Mutations in a minibinder against a PadR family regulator

The target, a PadR family transcriptional regulator from Bacillota (possibly one domain of it): MKSQMLKGVIEGVILKIIKDKETYGYEIVETLRLNGFYNMTESTVYPILQRLSKKGLIFSSKEKSKVGPKRKYYYITAKGEEYLLGFIEDFLELEENVRNILGVKNDNESR

The starting binder, a 76-residue minibinder: SEESEEERRAKRRPLARAAGEVFNKLQDSGGSMSPAEVLEEVQRIAAAAGVDPNELMELLKENHGEYASYFEAAQQ

Predicted starting complex, target first:
Amino acid sequence: MKSQMLKGVIEGVILKIIKDKETYGYEIVETLRLNGFYNMTESTVYPILQRLSKKGLIFSSKEKSKVGPKRKYYYITAKGEEYLLGFIEDFLELEENVRNILGVKNDNESR
Amino acid sequence: SEESEEERRAKRRPLARAAGEVFNKLQDSGGSMSPAEVLEEVQRIAAAAGVDPNELMELLKENHGEYASYFEAAQQ
């Protein structure tokens, strides 16, 4: 159940991370784990990055690093930004509709 | 040679985004763009982004090796 729910959301989350900061796979995994996605690993994230690239939503460039071999940095494309805006709208609508049926109040400082 | 990582990435950002734009146009065309049309788009997009069209073409080949022959034909 949880992994299937994550599957529908994780592409949009990763795309947002890349929009906010051009970065590489290890740092994406680290960001996900710091934000509560504890089961994410490089082996889980790289196939998702490959799909996003094949869809034209991100683009990669191998760039020098201070240590070790070149790193593959990811950049969001204009199509990726458009997709992300649609995802955000869809997610917010889904979240509200699900909460209404489940009878759950928004998690915030409302109380 | 003493550039920060962020300065280096800032120089690469326009190039990488221009490459994404070219790729998206090629993809949206469904493979119907001729090598001459691809070269024209590469040159137009590179000029708009202020990047070297040769570097743009090389980056495209790196990202999408399945199209490498197509991109090389466009450079002729």

The site centers on the target's strand residues Phe59 to Glu63, Tyr73 and Tyr75, flanked by Glu22, Ser53 to Gly56 and Thr77 to Glu81. The binder meets it with helix 1, helix 3 and the loop that follows. Every structure and outcome here is computed, and none has been confirmed by experiment. Each mutant is compared with the baseline, the best design up to that point.

1. Would Gln27Trp with Asn63Phe change how the binder holds the target? Yes, binding is predicted to be much weaker. Gln27 hydrogen-bonds to the backbone of the target's Lys54, while Asn63 rests on the target's Phe59 and bonds to both backbone and side chain of its Ser60. With bulky aromatics replacing the two amides, no reliable binding arrangement emerges. Either mutation could be responsible.

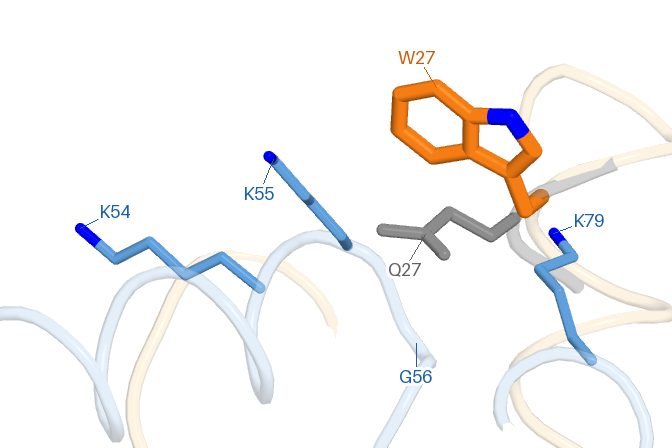
Gln27Trp laid onto the earlier pose near target Lys54, Lys55 and Lys79, with the old side chain gray, the new one orange and target residues blue. In every panel, a dashed line is a polar contact in that particular model; some don't hold up in repeat predictions, and the text doesn't count them.

2. Which way does Arg12Asn shift predicted affinity? Neither way; predicted affinity is about the same. In helix 1, Arg12 hydrogen-bonds to the target's Ser61 and forms a salt bridge with its Glu63. Asparagine instead hydrogen-bonds to Glu63 and lies against the target's Tyr75, while the binder's Gln27 gains a bond to target Lys79. Gains and losses seem to cancel, and Arg12 stays.

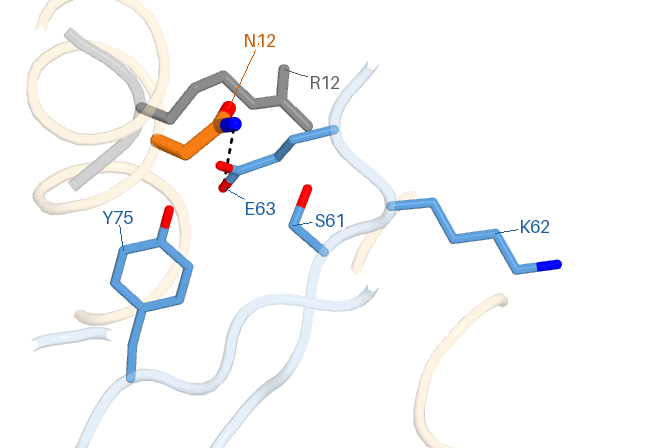
Arg12Asn with target Ser61, Glu63 and Tyr75.

3. Would one expect the Ala19Val, Asn24Asp mutant to bind less well than the baseline? Yes, far weaker binding is expected. In helix 1, Ala19 sits against the target's Phe59 and Asn24 against its Lys79. The mutant's placement is uncertain. Branched valine favors helices less than alanine and might crowd the ring, but the two mutations cannot be separated here.

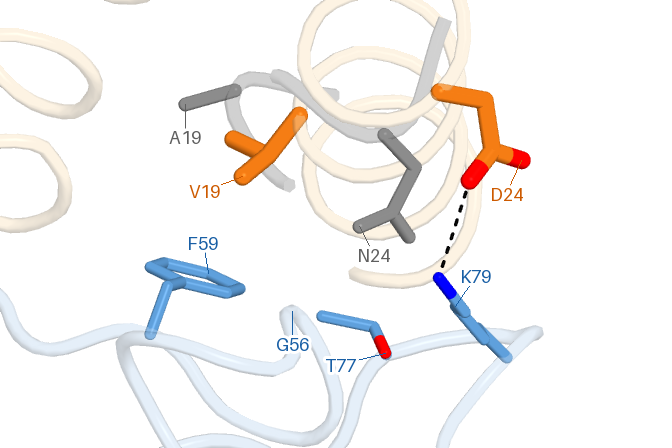
Asn24Asp and Ala19Val with target Phe59 and Lys79.

4. Does Ala19Glu with Phe23Leu make any difference to binding? Essentially none is predicted, although the binder shifts. Glu19 trades alanine's contact with target Phe59 for a hydrogen bond to target Ser61. Phe23 lay against the target's Gly56, whereas Leu23 only grazes its Phe59. The binder's Gln27 and Leu59 lose their contacts, but its Glu6 and Glu62 gain salt bridges to target Lys21 and Lys70, perhaps compensating. The baseline is unchanged.

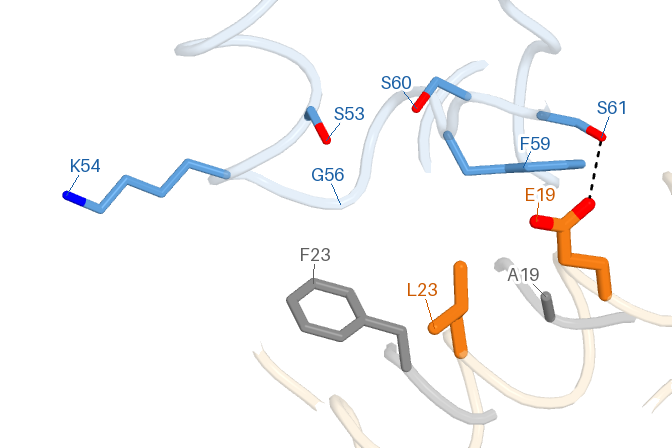
Phe23Leu and Ala19Glu with target Gly56, Phe59 and Ser61.

5. In which direction does Asn63Gly move computed affinity? Downward; predicted affinity drops. Glycine has no side chain to cover the target's Phe59 or hydrogen-bond to its Ser60, and it may also loosen the end of helix 3. The complex is no longer modelled with confidence. As a lone mutation, this points to Asn63 as an anchor.

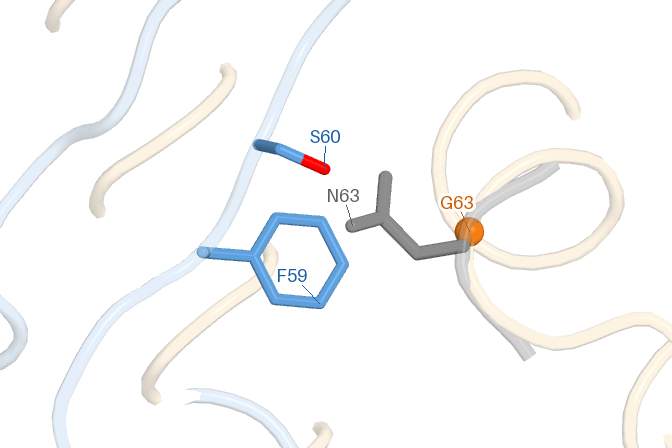
Asn63Gly laid onto the earlier pose beside target Phe59 and Ser60.

6. Should Ala16Leu with Arg17Gln be expected to weaken binding? Yes, weaker binding is predicted. Ala16 fits against the target's Tyr75, and Arg17 forms a salt bridge with its Glu81. Leucine needs more room and glutamine lacks the positive charge, so either could explain why the mutant finds no dependable position.

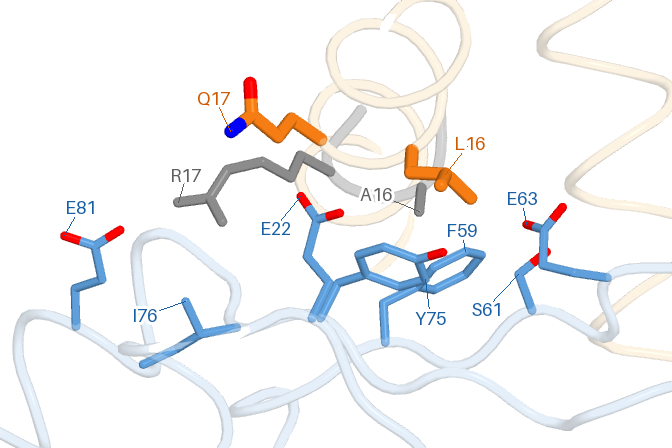
Ala16Leu and Arg17Gln with target Tyr75 and Glu81.

7. Would Leu59Met leave the binder holding the target any differently? Yes, more strongly, by prediction. From helix 3, Leu59 touches the target's Phe59 and Ser61. Methionine keeps only the Phe59 contact, and the binder's Arg17 now also lies against target Ala78. A flexible, unbranched side chain may settle more easily against the ring. Met59 enters the baseline.

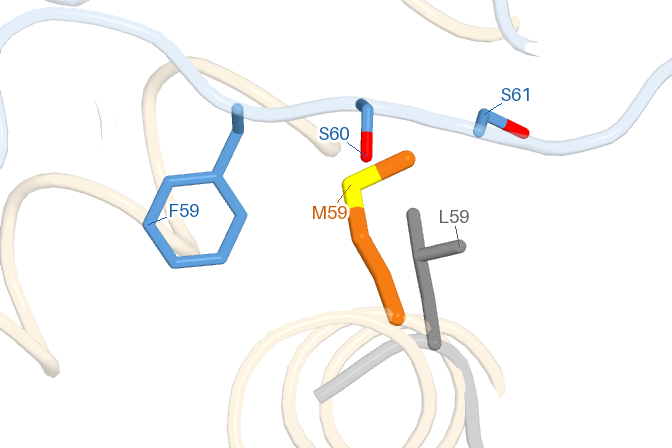
Binder Leu59Met with target Phe59, Ser60 and Ser61.

8. Where does modelled affinity go with Arg17Glu and Ala19Ile? Sharply down, in the prediction. Arg17 touches the target's Ala78 and pairs with its Glu81, so glutamate would turn attraction into repulsion. Isoleucine puts a branched group where Ala19 meets the target's Phe59. No trustworthy complex results, and both mutations are plausible causes.

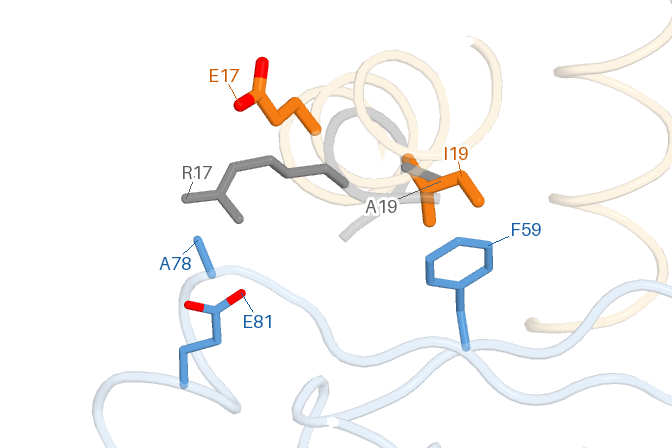
Arg17Glu and Ala19Ile with target Phe59, Ala78 and Glu81.

9. Would one expect poorer binding from Arg8Glu, Ala16Lys and Ala19Lys together? Yes, much poorer binding is predicted. In the baseline, Arg8 forms a salt bridge with the target's Glu63 and bonds to the backbone of its Lys64. Glutamate would face a like charge, while long, charged lysines replace the alanines against target Tyr75 and Phe59. The binder has no clear placement, and no single mutation can be blamed.

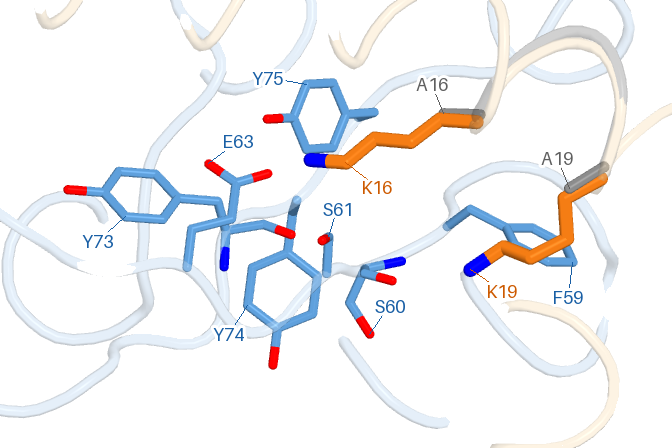
Ala16Lys and Ala19Lys laid onto the earlier pose near target Phe59 and Tyr75.

10. Do Ala16Met, Arg17Tyr and Asn24Tyr alter binding? Yes, it is computed to be far weaker. Methionine adds bulk against the target's Tyr75, Tyr17 cannot form a salt bridge with its Glu81, and Tyr24 puts a ring where asparagine only brushed its Lys55, Gly56 and Lys79. The docking becomes uncertain, possibly through crowding, the lost charge or both.

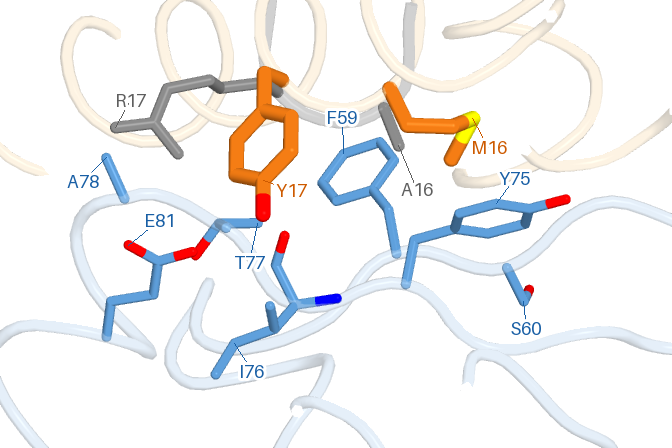
Arg17Tyr and Ala16Met laid onto the earlier pose near target Tyr75, Ala78 and Glu81.

11. Which way are Gln27Ile and Met59Arg expected to push affinity? Downward, with a large predicted drop. Gln27 now only skims the target's Lys54 and Lys79, while Met59 lies against its Phe59. The mutant yields no reliable pose. Putting a charge into that hydrophobic contact seems the likelier cause, though isoleucine is not tested alone.

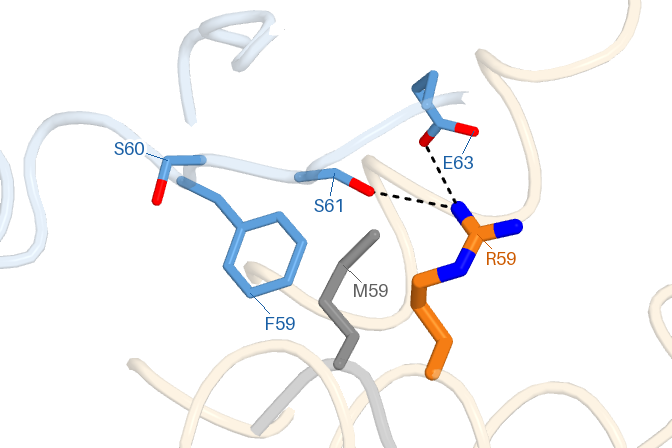
Binder Met59Arg with target Phe59, Ser61 and Glu63.

12. Would one expect Arg12Asn, now alongside Met59, to bind less well than the baseline? No, much better binding is expected. Here Arg12 bonds to the target's Ser61, pairs with its Glu63 and touches its Tyr75. Asparagine gives up the salt bridge but hydrogen-bonds to both Ser61 and Glu63, still touching Tyr75. In mutant 2 it lacked the Ser61 bond, which suggests that Met59 helps the short amide reach both partners. Asn12 is carried forward.

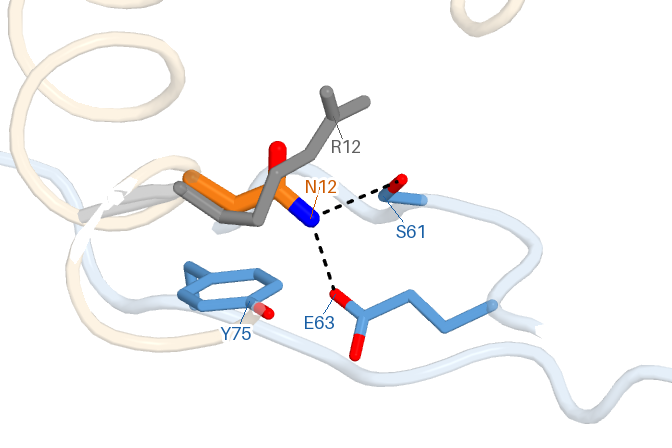
Arg12Asn with target Ser61, Glu63 and Tyr75.

13. Would Asn63Ile make the binder behave any differently? Yes, it is predicted to bind far more weakly. Isoleucine could in principle cover the target's Phe59, but its side chain cannot replace asparagine's hydrogen bonds to target Ser60, and no convincing complex forms. Glycine and phenylalanine also lack that ability, so the polar group is probably what matters.

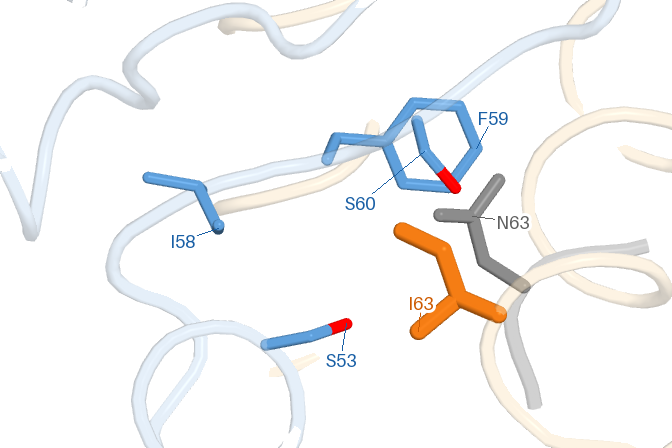
Binder Asn63Ile with target Phe59 and Ser60.

14. In which direction does Phe71Leu shift predicted affinity? Neither; it is likely unchanged in the model. Position 71 lies in helix 4, and neither side chain makes lasting contact with the target, which fits the neutral result. Phe71 stays.

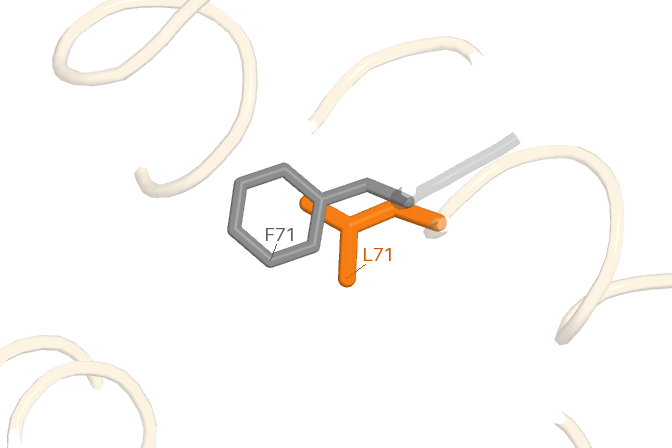
Phe71Leu, with no target residue near enough to be drawn.

15. Is weaker binding to be expected from Glu2Pro with Arg8Thr? No, better binding is expected. Position 2, at the start of helix 1, has no steady target contact as either residue. Arg8 forms a salt bridge with the target's Glu63, whereas threonine only brushes its Tyr75. The contacts do not explain the gain, though that salt bridge appears dispensable. Both mutations join the baseline.

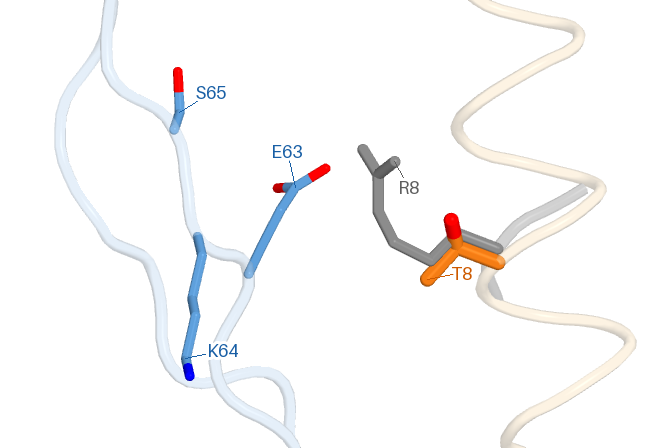
Arg8Thr with target Glu63, Lys64 and Ser65.

16. Do Asn24Asp, Leu26Val and Pro35Ala change binding? Yes, it is predicted to strengthen. Asp24 keeps asparagine's contact with the target's Lys79 and adds a complementary charge, though no salt bridge appears. Positions 26 and 35 make no steady target contact. The binder's Phe23 gains contact with target Lys55 and its His64 bonds to the backbone of target Ser53, while Gln27 loses its bond to target Lys54. All three are kept, with the credit undivided. That aspartate is tolerated here casts suspicion on Ala19Val in mutant 3, although the background differs.

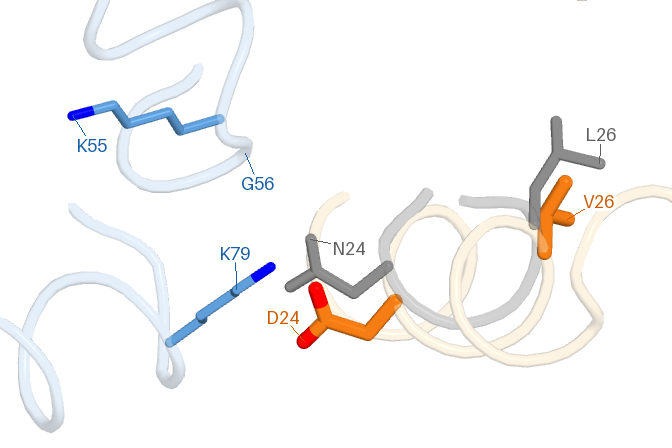
Asn24Asp and Leu26Val with target Lys55, Gly56 and Lys79.

17. Which way does Glu62Lys move computed affinity? Steeply downward, according to the prediction. The binder's Glu62, in helix 3, only lightly touches the target's Ser60, Ser61 and Lys62, yet with lysine there the binding mode is no longer well defined. Repulsion from this lysine-rich part of the target is a reasonable inference.

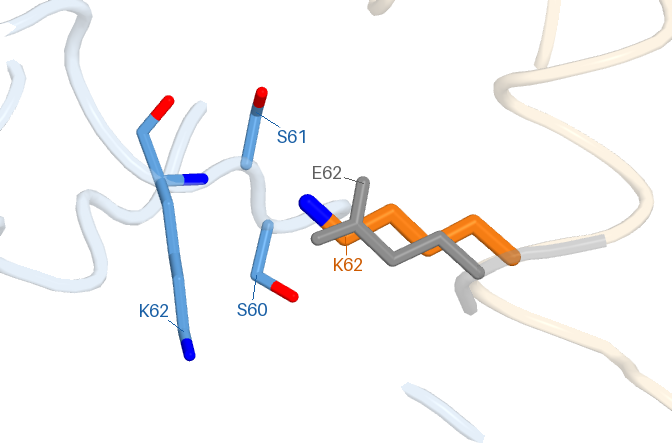
Binder Glu62Lys with target Ser60, Ser61 and Lys62.

18. Is the His64Arg mutant expected to bind less well than the baseline? Yes, far weaker binding is predicted. From the loop after helix 3, His64 bonds to the backbone of the target's Ser53 and nestles against its Lys54 and Phe59. Arginine hydrogen-bonds to the backbone of both Ser53 and Lys54 but loses the packing. The ring's fit probably matters more than an extra bond, and a positive charge near the target's lysines may add to the cost.

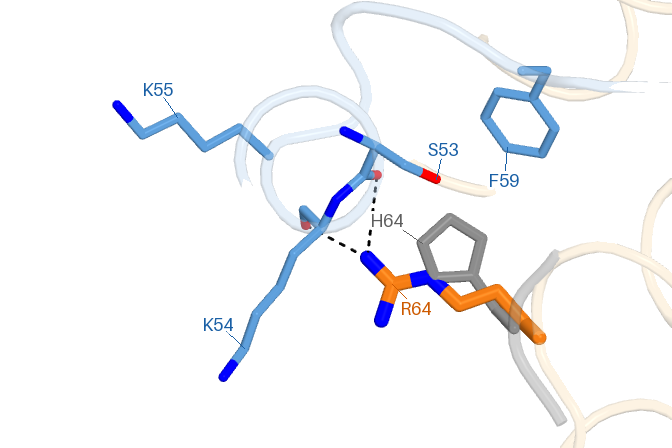
His64Arg with target Ser53, Lys54 and Phe59.

The best design is mutant 16, which carries Glu2Pro, Arg8Thr, Arg12Asn, Asn24Asp, Leu26Val, Pro35Ala and Leu59Met. Its interface is modelled with confidence, and it is predicted to bind far better than the starting binder.

Its sequence: SPESEEETRAKNRPLARAAGEVFDKVQDSGGSMSAAEVLEEVQRIAAAAGVDPNELMEMLKENHGEYASYFEAAQQ

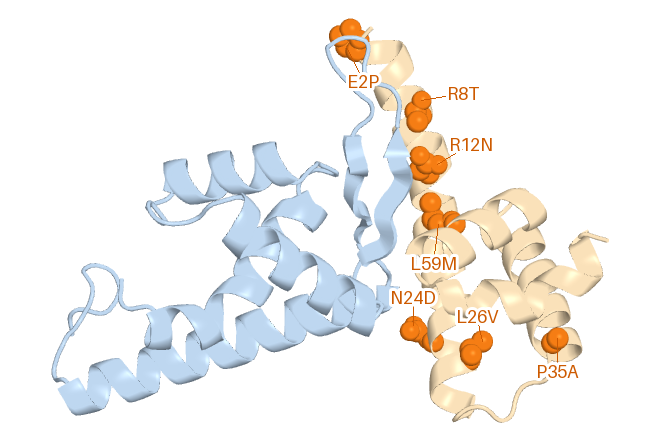
The final complex, with the target pale blue, the binder pale orange and the side chains that differ from the start as orange spheres.

The predictions favor a binder that surrounds the target's Phe59, here with Ala19, Phe23, Met59, Leu60, Asn63 and His64. Methionine does better than leucine at binder position 59, and histidine much better than arginine at 64. Along the target's strand they favor short amides: Asn63 for Ser60 and, with Met59 present, Asn12 for Ser61 and Glu63. The binder's Arg9 and Ala16 cover target Tyr75, its Arg13 and Arg17 pair with target Glu22 and Glu81, and its Asp24 sits by target Lys79.

On the binder, the predictions argue against losing the amide at 63 or placing a positive charge at 62 or 64. Less certainly, since these came only in combination, they disfavor enlarging Ala16, replacing Arg17, arginine at 59, and valine, isoleucine or lysine at 19, where glutamate is tolerated alongside Leu23 in a shifted pose.